User: Which surface of the target, a PTS EIIA type-2 domain-containing protein from Furfurilactobacillus, does this antibody Fv cover?

Target: MIDSQELFFMSLSSSDSSLDAFQTMAQRLSQLQRVSDVDAFTDLIVKREAQGLTMIAPQILMPHAVGSVVLKNTVLVGLFPTLQHWNRGLSVRLIVMLATPNAAAAQNDPQLMTLLTKLADEQVTEKLVAQKTVSQVQLLLQ

Starting design: VH: QITLKESGPTLVKPTQTLTLTCTVSGFSKTEPFVHWIRQPPGKALEWLGVIEDTGQFFYNAAFMSRLTITKDNSKNQVVLTMNNMDPVDTATYYCARALDDDDALLYWGQGTLVTVSS VL: DIQMTQSPSSLSASVGDRVTITCKASQDINEMLAWYQQKPGKAPKLLIYDASKRATGVPDRFSGSGYGTDFTFTISSLQPEDIATYFCQQYGQKLLTFGQGTKLEIK

In silico complex, binder last:
């Protein structure tokens, strides 16, 4: 039986900084027992964001981290109530946070690959950022 | 000085699997993100995907079903695998590395010709 | 996917001329645009990044400008060694895309 509990959703509050959003999402991942250390995971996310942008579509940021602090492959999707305007002209409505324990786990995960394929579709991503509620986002990605 | 070199050149028959190796030489304190790009004869450059220092990967949607990029850190190598090759996949294939604080591609391999022909 | 529309597709100019090439992005990419020079049989060489910053070692006759969707690349005084194809490339999104190229020839 394939574990269907790799994809999680949350509503986000408006935020002046990406760091606050990442910390909030990392705390949620810890509550879901997907990461073992909130601060260590957040540091990996911040380190990766410093190496270049992770925008995958208009208004969609995909911050990601690989490390033993991650207990299982996880995607956490956060929806802001309004478009957030961050540094370097970033406009973000949706965060798709990707957490994996190691690269081999990601490469060999058909559910993750199916999700990434959906997120590469412009018609899907345009609809995602137009949704008002995270439940509507969930219905599009299921 | 950082240098990249693609294996090849390679002749592949239709339906076969292409395997290319990018060997990264010269040292930086951090392992590079390695991109694969191709250029069909007389056409624009086409981004295939990237593998990050952690092994995290992203692929161009057009190739996602048949493309795999992996790292062999023990040999400073990045491997491109592309299944089910077709004559339209004939191109020069490049590996490249971005500038440290930017996503512009500063370091390029010399390129390797891949020909897909019966 | 962000389409990069580059113009002209080819041009001829004389040594000493000012050459201008434009690139238009289908979506706002802020300043996240690079320009490359590619000579026949060679890999592309990065000239300009972040729309206007010259890469190390690139002569100051090469310049770039723009923000958002409309970008310009300029060679202030064309030299014989500048015969090449020039490409723009965006990195505002993870899927990198390139312009079709402008082939530059000397009259």
């Amino acid at each position: 039986m394939i574990d269907s509990q790799e994809l999680f959703f949350m509503s986000l509050s408006s935020s002046d900084s990406s760091l606050d959003a990442f910390q909030t999402m990392a705390q949620r991942l810890s509550q879901l027992q997907r990461v073992s250390d909130v601060d260590a995971f957040t540091d990996l996310i911040v380190k990766r964001e410093a190496q270049g942008l992770t925008m995958i579509a208009p208004q969609i940021l995909m911050p990601h981290a690989v490390g033993s602090v991650v207990l299982k492959n996880t995607v956490l999707v956060g929806l802001f109530p309004t478009l957030q305007h961050w540094n370097r002209g970033l406009s973000v409505r949706l965060i798709v946070m990707l957490a994996t324990p190691n690269a081999a786990a990601a490469q060999n995960d058909p559910q993750l690959m199916t999700l990434l394929t959906k997120l590469a579709d412009e018609q899907v991503t345009e609809k995602l950022v137009a949704q008002k509620t995270v439940s509507q986002v969930q219905l599009l990605l299921q | 000085q950082i240098t990249l070199k693609e294996s090849g050149p390679t002749l592949v028959k239709p339906t076969q699997t292409l395997t290319l190796t990018c060997t990264v030489s010269g040292f930086s304190k951090t392992e590079p993100f390695v991109h694969w790009i191709r250029q069909p004869p007389g056409k624009a450059l086409e981004w295939l995907g990237v593998i990050e220092d952690t092994g995290q990967f992203f692929y161009n949607a057009a190739f996602m079903s048949r493309l795999t990029i992996t790292k062999d850190n023990s040999k400073n190598q990045v491997v491109l695998t592309m299944n089910n090759m077709d004559p339209v996949d004939t191109a020069t294939y490049y590996c490249a590395r971005a500038l440290d604080d930017d996503d512009a591609l500063l370091y390029w391999g010399q390129g390797t010709l891949v020909t897909v022909s019966s | 996917d962000i389409q990069m529309t580059q113009s002209p597709s080819s041009l001829s100019a004389s040594v000493g001329d000012r050459v201008t090439i434009t690139c238009k992005a289908s979506q706002d990419i802020n300043e996240m645009l690079a320009w490359y020079q590619q000579k026949p049989g060679k890999a592309p060489k990065l000239l300009i990044y972040d729309a206007s910053k010259r890469a190390t070692g690139v002569p100051d006759r090469f310049s770039g400008s723009g923000y958002g969707t409309d970008f310009t690349f300029t060679i202030s005084s064309l030299q014989p060694e500048d015969i090449a194809t020039y490409f723009c490339q965006q990195y505002g999104q993870k899927l990198l895309t390139f312009g079709q190229g402008t082939k530059l020839e000397i009259k």

Advisor: It covers a helix carrying target R48 and Q51, the following loop, a strand carrying H64, and helical surface around Q107 and M113. Numbering is sequential along each chain, and I mark binder residues as heavy or light. Every structure and binding outcome here is computed rather than measured.

User: Does the binder bind better with heavy F33H/light N30V?

Advisor: No, it is predicted to bind far worse. Heavy F33 in CDR-H1 rests against target R48 and Q51, while light N30 in CDR-L1 only grazes target R88 and G89. The variant has no reliable pose, and neither mutation can be blamed alone.

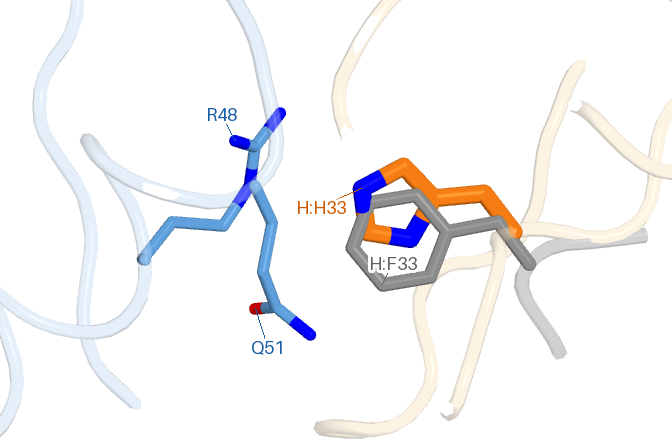
Heavy F33H is overlaid on the earlier pose by target R48 and Q51, with the old side chain gray, the new orange and the target blue. Only one of the repeated predictions is pictured each time, with dashes for its possible hydrogen bonds; the description keeps to bonds found in a majority of the models.

User: What's the binding outcome of heavy E52Q?

Advisor: A large predicted reduction. This CDR-H2 glutamate forms a salt bridge with target R48 and a hydrogen bond to target H64. Glutamine has a similar shape but gives no dependable pose, suggesting the negative charge matters.

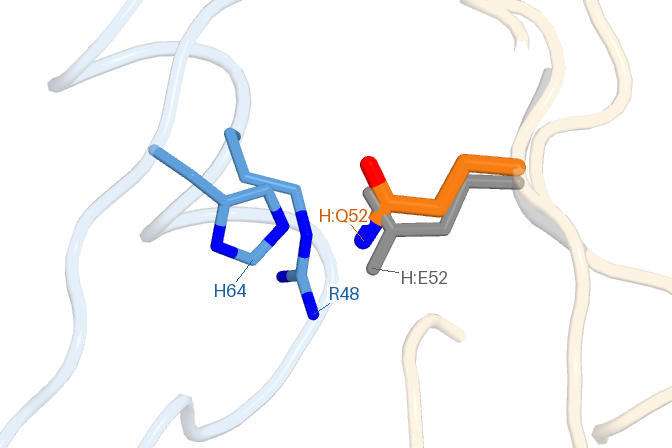
Heavy E52Q is overlaid on the earlier pose by target R48 and H64.

User: How would you characterise the impact of heavy F33Q on the bound state?

Advisor: The modelled bound state is greatly destabilised. No convincing pose emerges, perhaps because a flexible amide cannot replace the flat ring lying against target R48 and Q51.

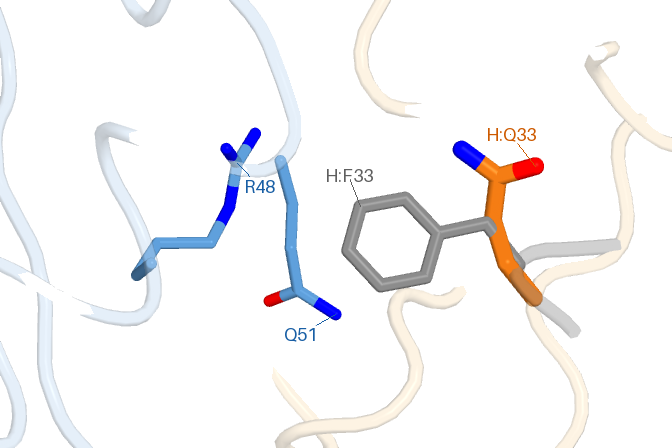
Heavy F33Q is overlaid on the earlier pose by target R48 and Q51.

User: Does heavy D101G damage the interface?

Advisor: No, predicted binding benefits greatly, and this becomes the working design. The CDR-H3 aspartate has no stable target contact, and glycine merely brushes target Q51. However, neighbouring heavy D102 gains a salt bridge to target R48 and a backbone hydrogen bond with target Q51. Extra flexibility or less crowded negative charge may let the loop settle.

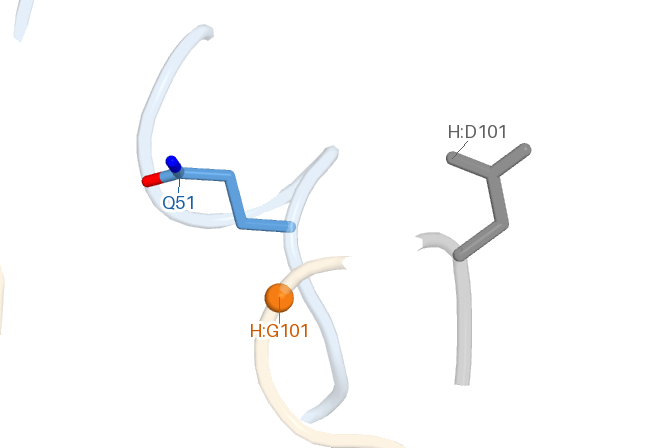
Heavy D101G appears by target Q51, with the old binder overlaid on the new pose.

User: Is heavy D53L a gain or a loss?

Advisor: A predicted loss. The CDR-H2 aspartate grazes target Q51, whereas leucine finds no lasting contact, and light N30 loses a hydrogen bond to the target R88 backbone. These small changes leave the cause uncertain.

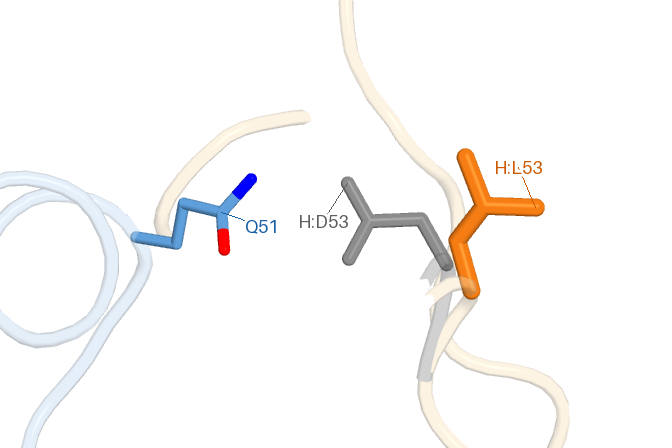
Heavy D53L appears by target Q51.

User: If we swap in heavy F33R/light L95Y, does the binder hold on any differently?

Advisor: Yes, its predicted hold weakens. In CDR-L3, light L95 skims target A120, while tyrosine lies against target I56. Heavy R33 hydrogen-bonds to the target Q51 backbone but replaces ring packing with positive charge beside target R48. Heavy D102 loses both its bonds, and heavy E52 its packing on target H64. Repulsion may contribute, though the mutations are not separated.

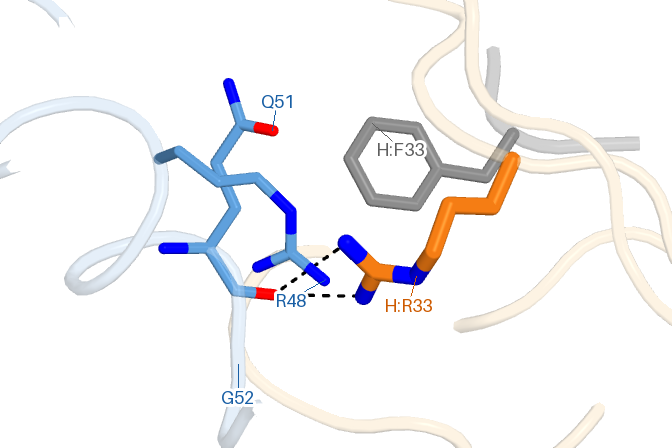
Heavy F33R appears with target R48, Q51 and G52.

User: Is binding better with heavy D102M?

Advisor: No, it is predicted to be about the same, so the aspartate stays. Methionine gives up the bonds to target R48 and Q51, only brushing the latter, and light Q27 leaves target P58. Those bonds appear dispensable.

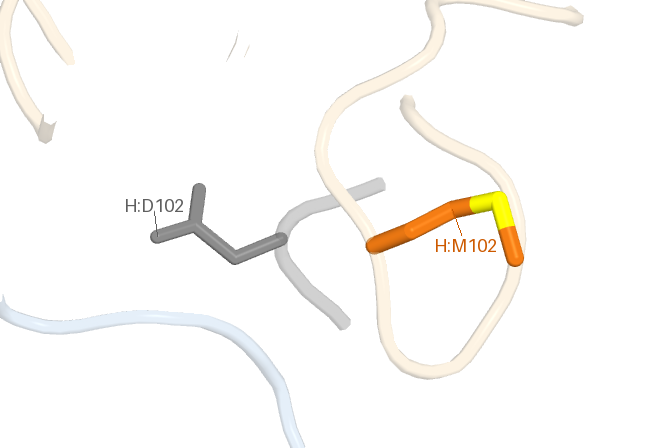
Heavy D102M appears with the old binder overlaid on the new pose and no target residue near enough to draw.

User: What's the outcome of heavy F57Y?

Advisor: A large reduction in predicted binding. This CDR-H2 phenylalanine nestles against target A106, Q107 and M113. Tyrosine keeps no steady contact, the pose shifts, and hydrogen bonds vanish from heavy Y59 and I69 to target Q107 and from light N30 to target R88. The largely nonpolar site may lack room for a hydroxyl.

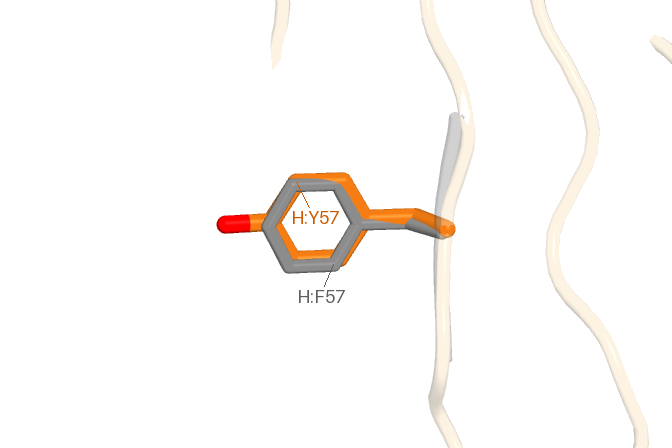
Heavy F57Y appears with the old binder overlaid on the new pose and no target residue near enough to draw.

User: How does heavy F33N affect the bound state?

Advisor: It is predicted to be strongly destabilised. Asparagine loses the packing against target R48 and only skims Q51. Heavy D102 switches its salt bridge to target R88, heavy G101 takes over the backbone bond to target Q51, and heavy F57 reaches target L116. Apparently none of this replaces the ring.

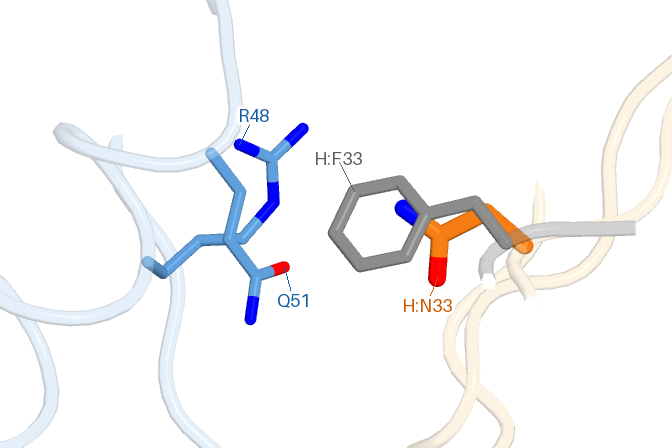
Heavy F33N appears with target R48 and Q51.

User: Can you tell me whether heavy E52D damages the interface?

Advisor: Yes, predicted binding suffers badly, with no trustworthy pose. Aspartate keeps the charge but is one carbon shorter, so engaging target R48 and H64 probably takes glutamate's reach too.

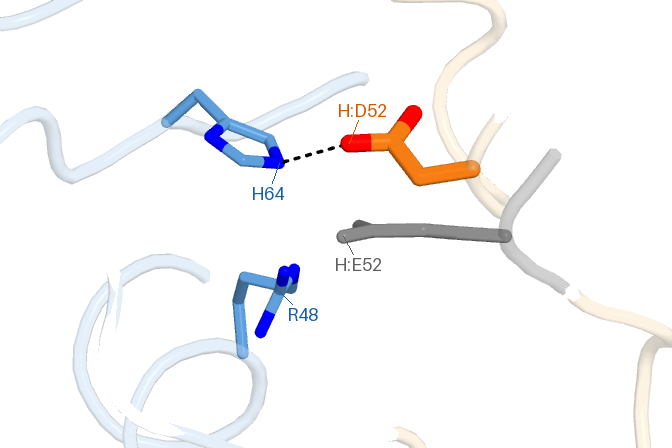
Heavy E52D appears with target R48 and H64.

User: Is light K94Y a gain or a loss, in your view?

Advisor: A large predicted loss. Despite sitting near positive target R48, this CDR-L3 lysine lies along target T54 and I56 and bonds backbone to backbone with target M55. Tyrosine yields no reliable pose; its rigid, hydroxyl-tipped ring may not fit.

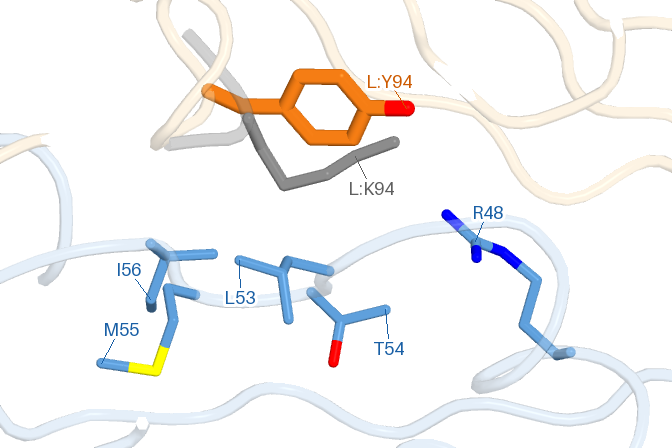
Light K94Y is overlaid on the earlier pose by target R48, T54, M55 and I56.

User: With heavy Q56M, does the binder hold on differently?

Advisor: Yes, it is predicted to hold on better, making this the working design. Both side chains at this CDR-H2 position touch target H64, and heavy Y59 loses its hydrogen bond to target Q107, so the contacts do not explain the gain. Methionine may better suit the nonpolar surroundings of target V66 and L98.

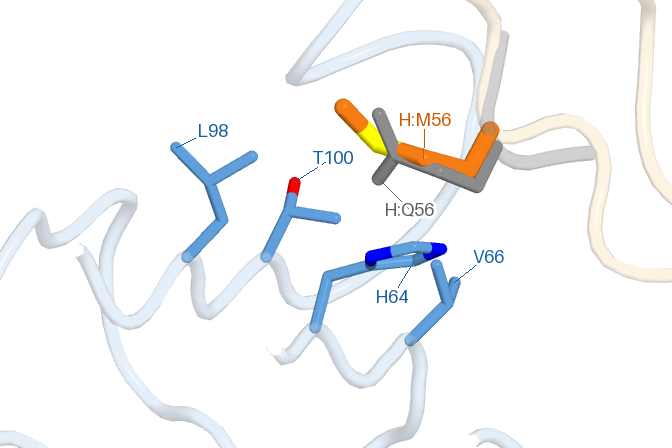
Heavy Q56M appears with target H64, V66, L98 and T100.

User: Does heavy D53P make it bind better?

Advisor: No, predicted binding is about the same, and the mutation is not kept. In the working design heavy D53 hydrogen-bonds to target Q51. Proline loses that bond, heavy F58 leaves target L98, and heavy D102 loses its salt bridge, all at little apparent cost.

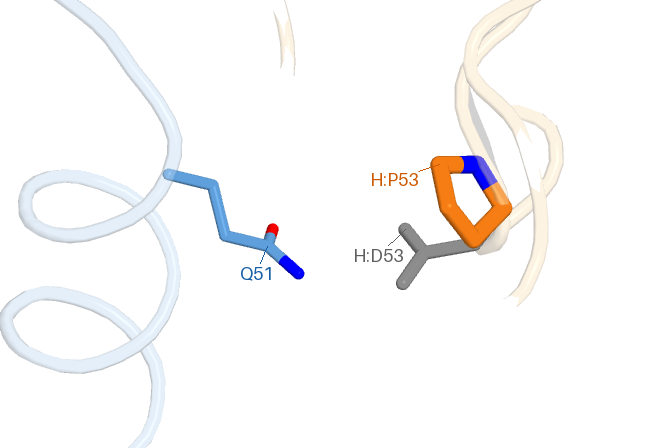
Heavy D53P appears by target Q51.

User: What's the binding outcome of heavy D102E?

Advisor: No meaningful predicted shift, so the working design stands. The longer acid loses the bonds to target R48 and Q51 and finds no steady replacement, again suggesting that they contribute little.

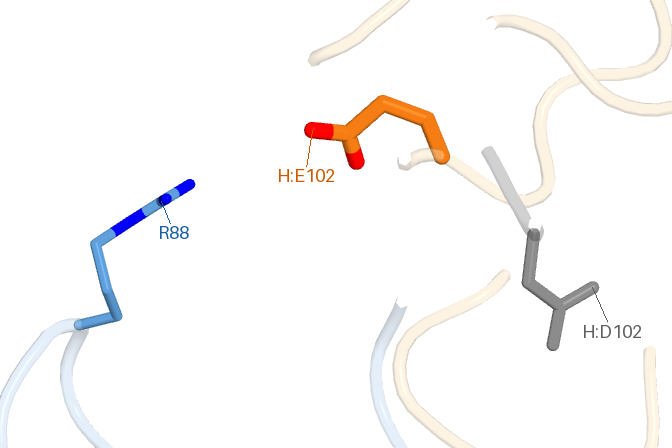
Heavy D102E appears by target R88, with the old binder overlaid on the new pose.

User: What does heavy F33D/F58Y do to the bound state?

Advisor: It greatly destabilises the modelled complex. Heavy D33 loses touch with target R48 and Q51. In CDR-H2, heavy F58 contacts target M62, H64 and L98, whereas tyrosine contacts I56 and M62 and hydrogen-bonds to H64. Heavy D53, F57 and I69 also lose contacts with target Q51, A106 and Q107, respectively. Losing heavy F33 could suffice, so the tyrosine's own effect is unknown.

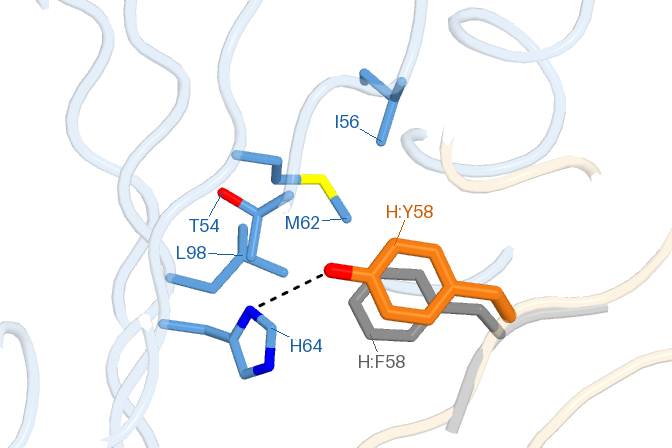
Heavy F58Y appears with target I56, M62, H64 and L98.

User: Does light M32Y/K94M damage the interface?

Advisor: No, predicted binding benefits, and both mutations join the working design. Light Y32 in CDR-L1 rests on target L53, as methionine does. Light M94 keeps lysine's packing and backbone bond, reaches target H64 and removes a positive charge near target R48. Light Q93 gains contact with target M55, while heavy D102 loses its salt bridge. Relieved repulsion is plausible, but neither mutation can take sole credit.

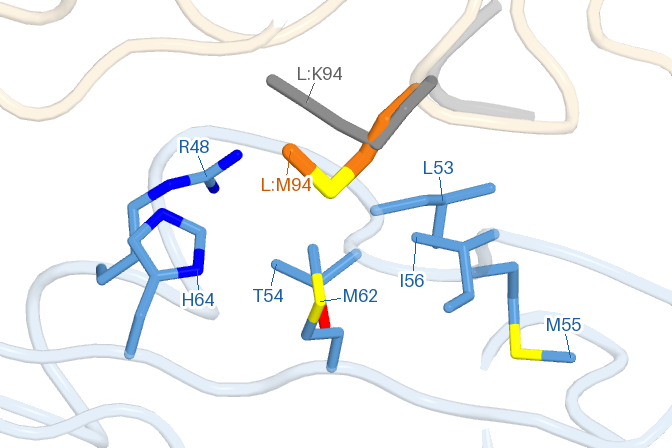
Light K94M appears with target R48, T54, M55, I56 and H64.

User: Is heavy F33N/light M94F a gain or a loss?

Advisor: A predicted loss. Heavy N33 trades ring packing for a hydrogen bond to target Q51. Light F94 keeps methionine's contacts and adds target M62, while light Y32 reaches target R88 and light Q93 leaves target M55. Heavy F33N is unfavourable alone in an earlier design, so light F94 need not be at fault.

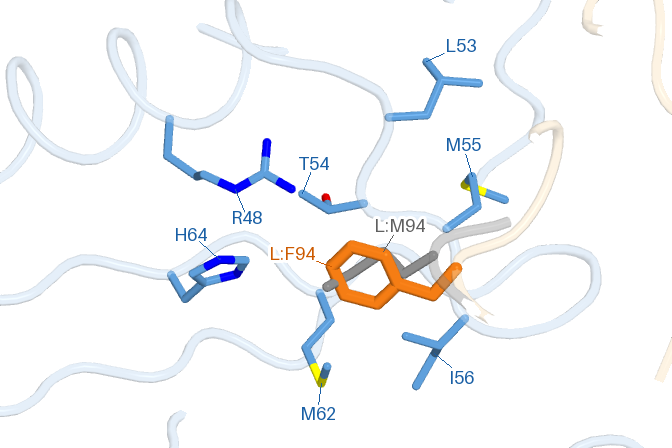
Light M94F appears with target T54, M55, I56, M62 and H64.

User: Which design is best overall?

Advisor: The one carrying heavy Q56M/D101G and light M32Y/K94M. It is predicted to bind far better than the start, with a confidently modelled interface.

Final design: VH: QITLKESGPTLVKPTQTLTLTCTVSGFSKTEPFVHWIRQPPGKALEWLGVIEDTGMFFYNAAFMSRLTITKDNSKNQVVLTMNNMDPVDTATYYCARALDGDDALLYWGQGTLVTVSS VL: DIQMTQSPSSLSASVGDRVTITCKASQDINEYLAWYQQKPGKAPKLLIYDASKRATGVPDRFSGSGYGTDFTFTISSLQPEDIATYFCQQYGQMLLTFGQGTKLEIK

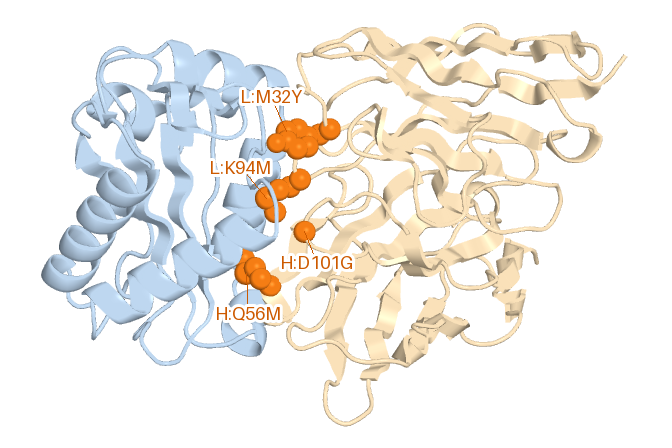
The whole complex shows the target in pale blue, the binder in pale orange and the side chains that differ from the start as orange spheres.

User: What does this target want from a binder?

Advisor: The predictions favour phenylalanine at heavy 33 against target R48 and Q51, glutamate's charge and reach at heavy 52 for target R48 and H64, and phenylalanine at heavy 57 against target A106, Q107 and M113. They also favour glycine at heavy 101, methionine at heavy 56, and light Y32 together with light M94 along the target loop. Heavy 102 tolerates losing its salt bridge.

They argue against polar or charged replacements at heavy 33, a neutral or shorter side chain at heavy 52, leucine at heavy 53, and tyrosine at heavy 57 or light 94.